The target is a YbgC/FadM family acyl-CoA thioesterase from Campylobacterales.

Target sequence: MNIRVYYEDTDAGGIVYHTKYINFCERARSDIFFNNGMMPGIGEKSGFVVRKINADFLGSAKLGDLLTVKNTLLQLKRSSAILLQEIYREKEKLFGMEIVLVYMENGRVSRIPEKFRTLFSTTEE

Starting nanobody, numbered sequentially along the chain: QLQLVESGGGLVQAGGSMRLSCAASRNVEINLMGWHRQAPGKQRELVAKIVGDITFYADSVKGRFTISRDNTKNTVYLQMNSLKVEDTAVYYCAAIVKGSFNRYWGQGTQVTVSS

Structure prediction before any mutation:
């Protein structure tokens, strides 16, 4: 997934504010579903919630940069998945995070549906 | 300072088979192990990866290559059958360690498929 850095993503100095890297990763996660004609949940009663993020800020992006977000599946359990999400400018890695996702249905932890399990299993760099 | 050590490369005739091995130098929890390759003049491409019980294969190798691992030895294998001249490349082992944001790469092993 490619993301252009715009003014709204930067602070007064033109540098991407650190929380925006997490937002860029969220867009890239959503695109896993959208690019396959799916929504990231099934109706209004189910979907993934973020349980934990562990992140490393390695470099800075600036206004006008073209960034690439890469998604890698690290673990897939009955009700949870762990992704590694990395942000690059060209070949330079600027950001990395491990994110723990838990599938919820009607307010309870539930098994990730098979179509989503298949989708995560085919996601790659 | 994790090191990945590949073995098993070499010269093989088209239609033949070869098995690559890659062992991690330390006993750490590894989330992902896999193989990439780089042919002359080409970009490095994913060949196969294994995450838990889940395997992924590039379309160009499906049905011919099999990835497996021995978690007790932190070792990954690539069984390559029905080899083609197009499979000629340097094959690199890759790993992602739990809690690390870096990919670890081996030094690579040459696989040459002759007609």
């Amino acid at each position: 997934m490619n993301i252009r850095v715009y003014y709204e993503d930067t602070d007064a100095g033109g540098i991407v504010y650190h929380t925006k890297y997490i937002n860029f990763c969220e867009r890239a996660r959503s695109d896993i579903f959208f690019n396959n004609g799916m929504m990231p949940g099934i109706g209004e009663k189910s979907g993934f919630v973020v349980r934990k993020i562990n992140a490393d800020f390695l470099g800075s992006a600036k206004l006008g940069d073209l960034l690439t977000v890469k998604n890698t599946l690290l673990q897939l359990k009955r009700s949870s998945a762990i992704l590694l999400q990395e942000i690059y400018r060209e070949k330079e890695k600027l950001f990395g995070m491990e994110i723990v996702l838990v599938y919820m249905e009607n307010g309870r932890v539930s098994r990730i549906p098979e179509k989503f399990r298949t989708l995560f299993s085919t996601t790659e760099e | 300072q994790l090191q990945l050590v590949e073995s098993g490369g070499g010269l093989v005739q088209a239609g033949g088979s070869m098995r690559l091995s890659c062992a991690a130098s330390r006993n750490v929890e590894i989330n992902l192990m896999g193989w990439h390759r780089q042919a002359p003049g080409k970009q490095r491409e994913l060949v196969a990866k294994i995450v838990g019980d889940i395997t992924f294969y590039a379309d160009s190798v499906k049905g011919r290559f099999t990835i497996s691992r021995d978690n007790t030895k932190n070792t990954v294998y690539l069984q390559m059958n029905s080899l083609k001249v197009e499979d000629t490349a340097v094959y690199y082992c890759a790993a992602i360690v739990k809690g690390s944001f870096n990919r670890y790469w081996g030094q690579g092993t040459q696989v040459t498929v002759s007609s």

All structures and binding outcomes here are computed predictions, and none has been tested by experiment.

## Step 1: Positions 99 and 101

Does a binder with Gly99→Phe and Phe101→Arg outperform the reference, here the starting design?

No, it is predicted to underperform. In the reference's CDR3 loop, the Gly99 backbone hydrogen-bonds to target Glu98, while Phe101 lies across target strand residues 54–56 and 96–98. The variant cannot be placed reliably. Crowding at 99 or charge at 101 could be responsible.

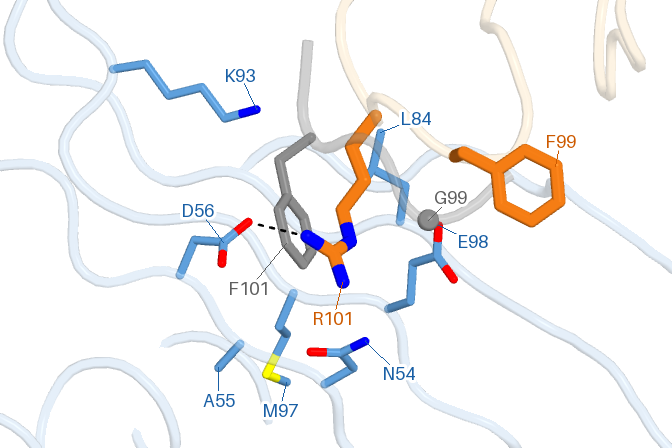
Gly99→Phe and Phe101→Arg near target Asp56 and Glu98, with old side chains gray, new ones orange and target residues blue. The close-ups each come from a single predicted structure, whose polar contacts are dashed; a bond that most other predictions lack is treated as absent in the text.

## Step 2: Positions 101 and 103

How do Phe101→His and Arg103→His affect complex formation?

It is predicted to be disfavored. Binder Arg103 hydrogen-bonds to target Thr72 and forms salt bridges with Glu86 and Glu125. Histidine is shorter than arginine, mostly neutral and more polar than phenylalanine, so either edit could hurt. No dependable bound structure emerges.

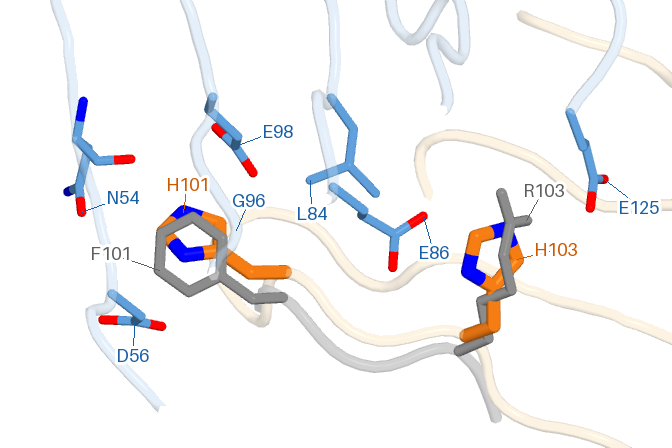
Phe101→His and Arg103→His near target Asp56, Glu86 and Glu125.

## Step 3: Position 49

Is Lys49→Thr expected to increase affinity?

No, a large decrease is expected. Lys49, in CDR2, hydrogen-bonds to the backbone of target Thr123 and pairs with Glu124. The variant's placement is uncertain, but threonine probably lacks the reach and charge to hold this end of the target.

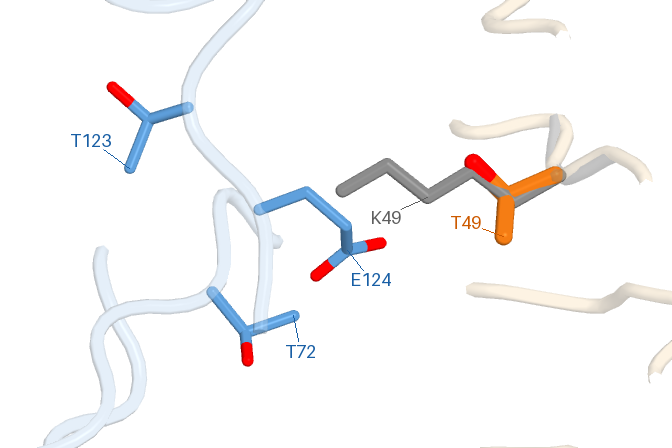
Lys49→Thr, overlaid on the reference pose, near target Thr123 and Glu124.

## Step 4: Position 103

Does the Arg103→Lys variant bind better than the reference?

No, it is predicted to bind far worse, with no settled pose. Positive charge alone seems insufficient. Arginine's broad guanidinium group may bridge target Thr72, Glu86 and Glu125 in a way that lysine's single amine cannot.

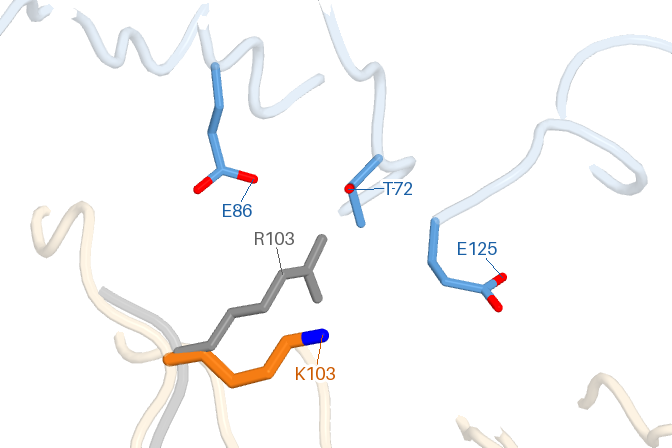
Arg103→Lys near target Thr72, Glu86 and Glu125.

## Step 5: Positions 49 and 103

What do Lys49→Asn and Arg103→Asn do to complex formation?

It is predicted to be strongly disfavored. Short, neutral amides replace the partners of target Glu86, Glu124 and Glu125, and no convincing complex results. This agrees with the single edits at both positions.

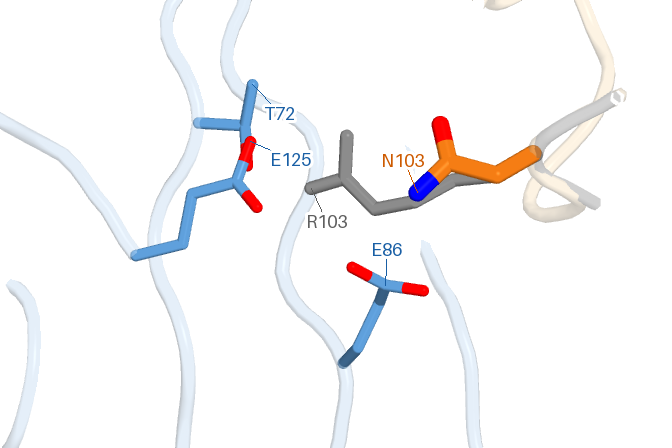
Arg103→Asn, overlaid on the reference pose, near target Thr72, Glu86 and Glu125.

## Step 6: Position 100

Should Ser100→Tyr raise affinity?

No, a decrease is expected. Binder Ser100 only grazes target Glu98, and the variant has no reliable placement, so the contacts do not explain the loss.

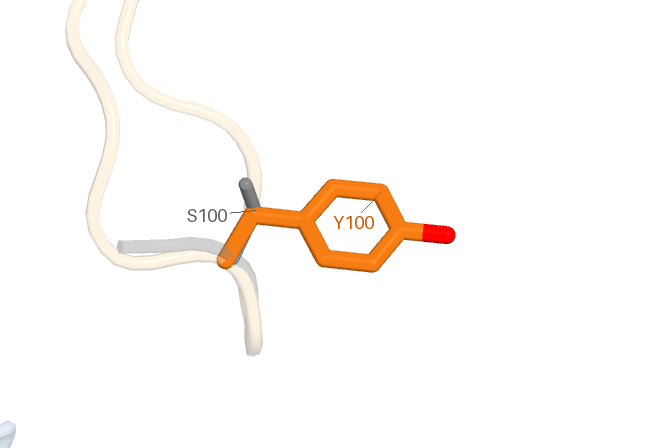
Ser100→Tyr, with no target residue close enough to draw.

## Step 7: Position 51

Does Val51→Ile outperform the reference?

No, predicted performance is on par. Binder Val51 rests against target Leu74, and isoleucine also reaches Leu73. The extra carbon appears to fit without clear benefit, so valine stays.

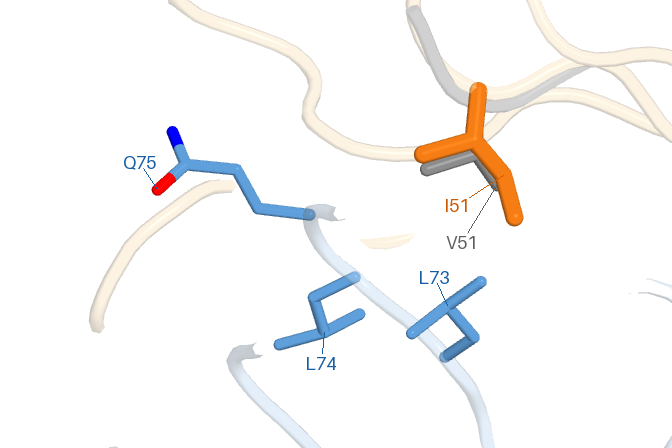
Val51→Ile beside target Leu73, Leu74 and Gln75.

## Step 8: Positions 31 and 96

How does complex formation respond to Asn31→Leu and Ile96→Met?

It is predicted to be essentially unaffected, and neither edit is kept. Both positions still touch target Leu74, and 96 retains Leu84. Binder Leu32 gains contact with Leu74, while binder Arg103 approaches the like-charged target Lys70. These effects may cancel.

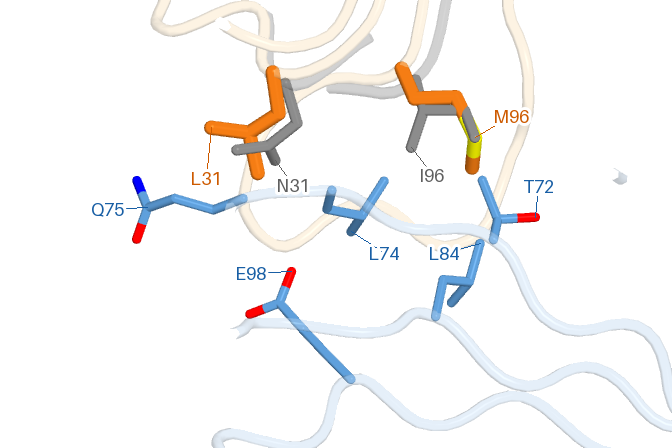
Asn31→Leu and Ile96→Met around target Leu74 and Leu84.

## Step 9: Position 51

Is Val51→Trp expected to strengthen binding?

No, a steep drop is expected, and the bound arrangement becomes uncertain. The space beside target Leu74 accepts valine or isoleucine but is probably too tight for an indole ring.

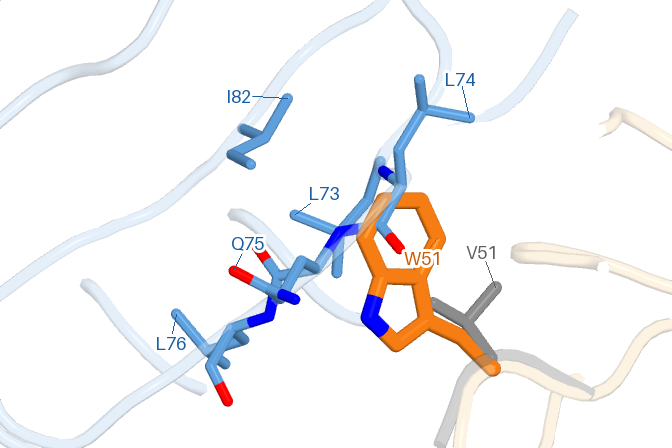
Val51→Trp, overlaid on the reference pose, near target Leu73, Leu74 and Leu76.

## Step 10: Position 51

Does the Val51→Phe variant outperform the reference?

No, it is predicted to fall far short, again without a trustworthy pose. Phenylalanine is hydrophobic like valine, which suggests that size and shape limit what fits against target Leu74.

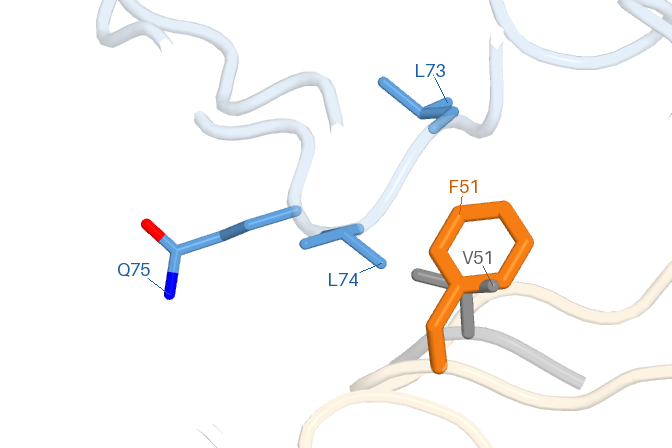
Val51→Phe beside target Leu73, Leu74 and Gln75.

## Step 11: Position 101

What is the effect of Phe101→Trp on complex formation?

It is predicted to be disfavored. Binder Phe101 sits against the target strands, its backbone hydrogen-bonded to target Lys93. A larger ring may disturb that seating, though the variant's own contacts are unresolved.

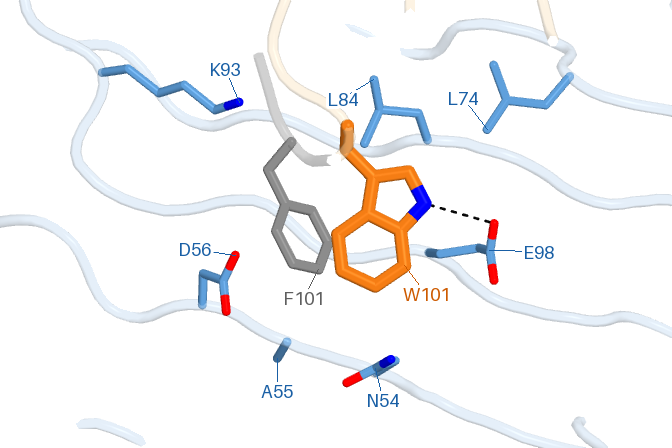
Phe101→Trp near target Asp56, Lys93 and Glu98.

## Step 12: Positions 98 and 101

Are Lys98→Arg and Phe101→Leu expected to increase affinity?

Yes, an increase is expected, and both enter the reference. Binder Leu101 gives up target Asn54 and Gly96 but keeps Ala55, Asp56, Met97, Glu98 and the bond to Lys93. Binder Lys98 only brushes target Glu98, while arginine also skims Gln75 and Ile82. Leucine may fit more easily, but neither edit can be credited alone.

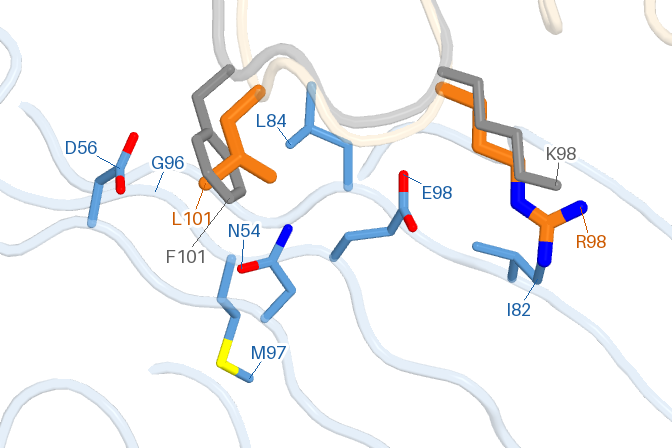
Lys98→Arg and Phe101→Leu near target Asp56, Ile82, Met97 and Glu98.

## Step 13: Positions 96 and 99

Do Ile96→Thr and Gly99→Leu improve on this reference?

No, the variant is predicted to underperform. Binder Thr96 keeps target Leu74 but loses Thr72 and Leu84. Binder Leu99 leans on target Asn54 and Glu98, but lacks glycine's backbone bond to Asn54. Binder Arg103 also loses target Glu86. Together these losses may outweigh the added packing, including that of binder Arg98 against target Glu98.

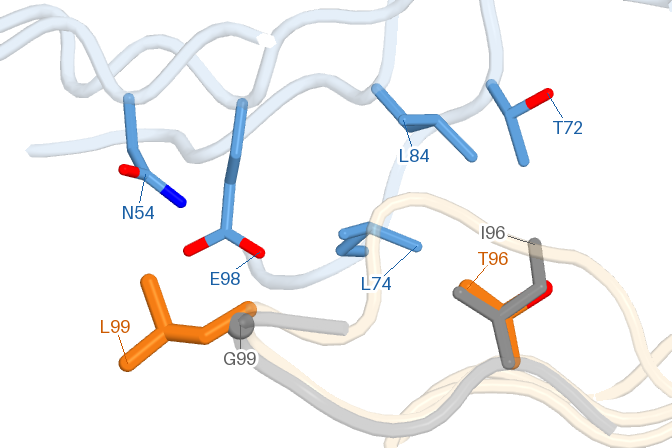
Ile96→Thr and Gly99→Leu near target Asn54, Leu74 and Glu98.

## Step 14: Position 31

How does Asn31→Arg affect complex formation?

It is predicted to be favored, and the edit is kept. This CDR1 residue still lies against target Leu74 and now forms a salt bridge with Glu98. The charge pair apparently outweighs two lost contacts: binder Ile96 with target Leu84, and the binder Gly99 backbone with target Glu98.

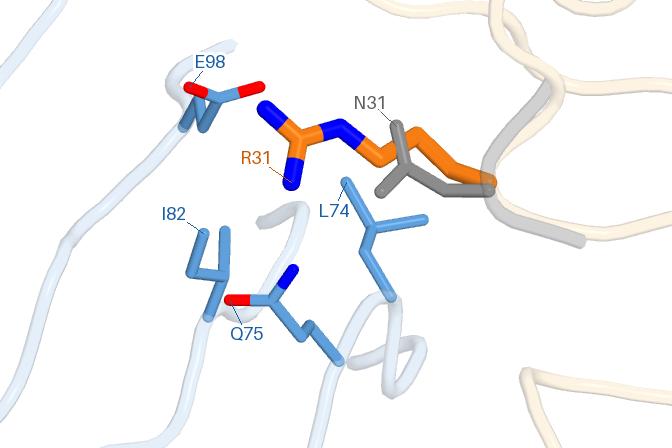
Asn31→Arg near target Leu74 and Glu98.

## Step 15: Positions 56 and 96

Should Phe56→Asn and Ile96→Asn raise affinity?

Yes, a rise is expected, and both are carried forward. Binder Phe56 has no steady target contact, whereas Asn56 hydrogen-bonds to the backbone of target Ser121. Binder Asn96 retains target Leu74, though binder Arg103 loses target Thr72 and Glu86. The new bond is a plausible source of the gain, but the edits are not tested separately.

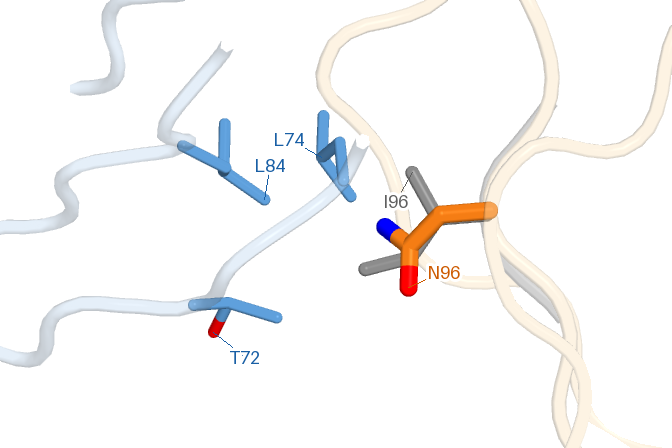
Ile96→Asn near target Thr72, Leu74 and Leu84.

## Step 16: Position 32

Does the Leu32→Ser variant bind better than the reference?

No, it is predicted to bind worse. Binder Leu32 lightly touches target Thr72, Leu73, Leu74 and Glu125, and serine keeps all but Glu125. Such faint contacts explain little; leucine may support neighboring binder side chains.

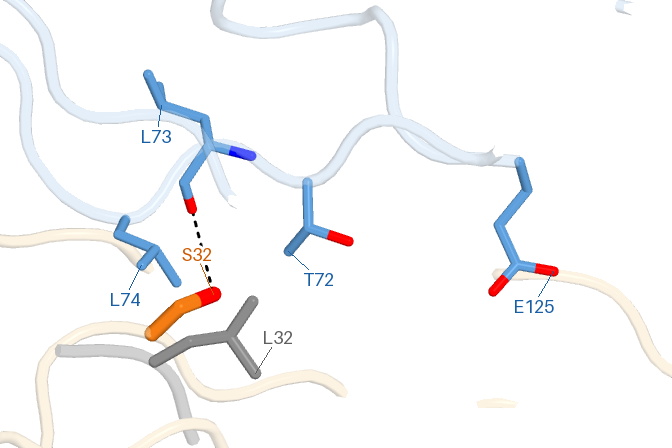
Leu32→Ser near target Thr72, Leu73, Leu74 and Glu125.

## Step 17: Positions 31 and 96

What do Arg31→Ile and Asn96→Ile do to complex formation?

It is predicted to be strongly disfavored. Both isoleucines touch target Leu74, but the salt bridge to target Glu98 disappears and binder Val51 loses target Leu73. Binder Arg103 regains target Thr72 and Glu86, seemingly too little to compensate. Step 14 suggests that losing Arg31 matters, although position 96 may contribute.

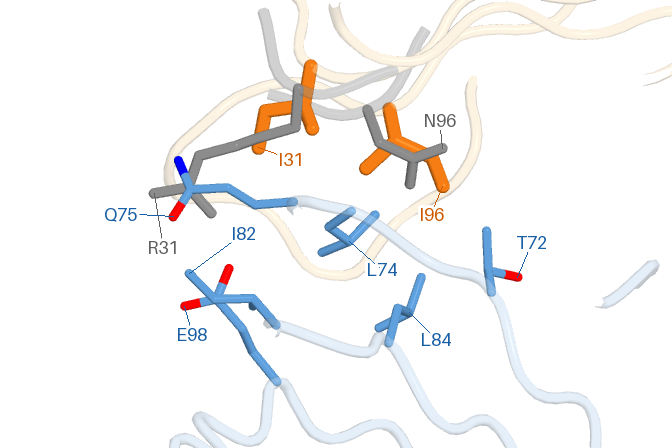
Arg31→Ile and Asn96→Ile near target Thr72, Leu74 and Glu98.

## Step 18: Position 101

Is Leu101→Thr expected to increase affinity?

No, little change is expected, and leucine stays. Threonine keeps target Leu84, Met97 and the backbone bond to Lys93. It loses packing with target Ala55, Asp56 and Glu98, but touches Gly96 and adds hydrogen bonds to Asp56 and Lys93, apparently an even trade.

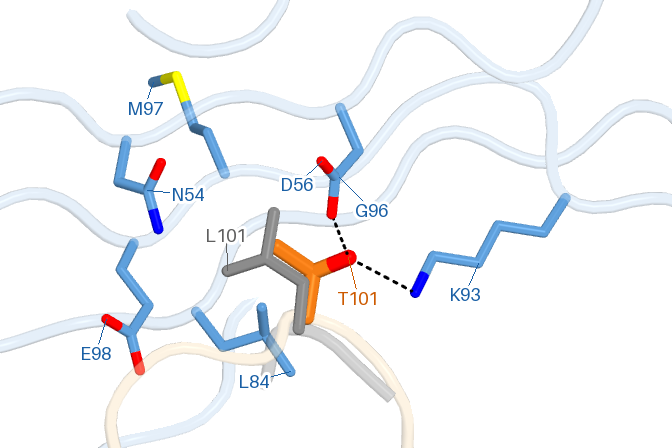
Leu101→Thr near target Asp56, Leu84, Lys93 and Met97.

## What the target wants

The best design is that of step 15, predicted to bind far better than the start. It carries Asn31→Arg, Phe56→Asn, Ile96→Asn, Lys98→Arg and Phe101→Leu.

Its sequence: QLQLVESGGGLVQAGGSMRLSCAASRNVEIRLMGWHRQAPGKQRELVAKIVGDITNYADSVKGRFTISRDNTKNTVYLQMNSLKVEDTAVYYCAANVRGSLNRYWGQGTQVTVSS

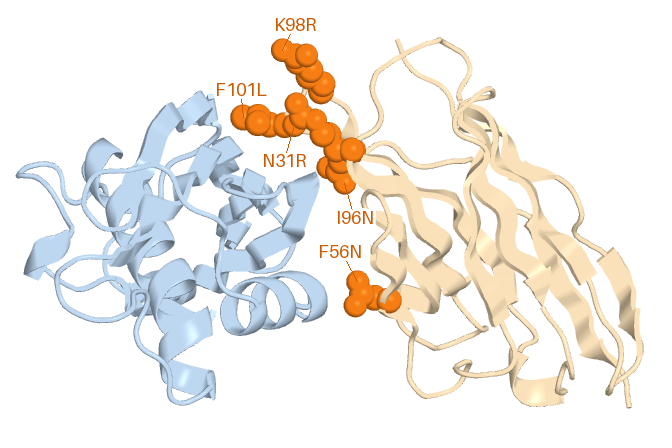
The final complex, with the target pale blue, the binder pale orange and side chains that differ from the start as orange spheres.

The predictions favor compact packing around target Leu74, flanked by charged and polar contacts. Binder position 51 suits valine or isoleucine, Ile54 covers target Leu76 and Ser121, and position 96 can meet Leu74 even as asparagine. Binder arginines at 31 and 103 pair with target Glu98 and Glu125, while binder Lys49 and Asn56 bond to the target backbone at Thr123 and Ser121. At binder position 101, leucine and threonine serve about equally.

The predictions disfavor aromatic rings at binder position 51, tyrosine at 100, tryptophan at 101 and serine at 32. Every tested replacement of binder Lys49 or Arg103 also lowers predicted binding, even the charge-preserving Arg103→Lys.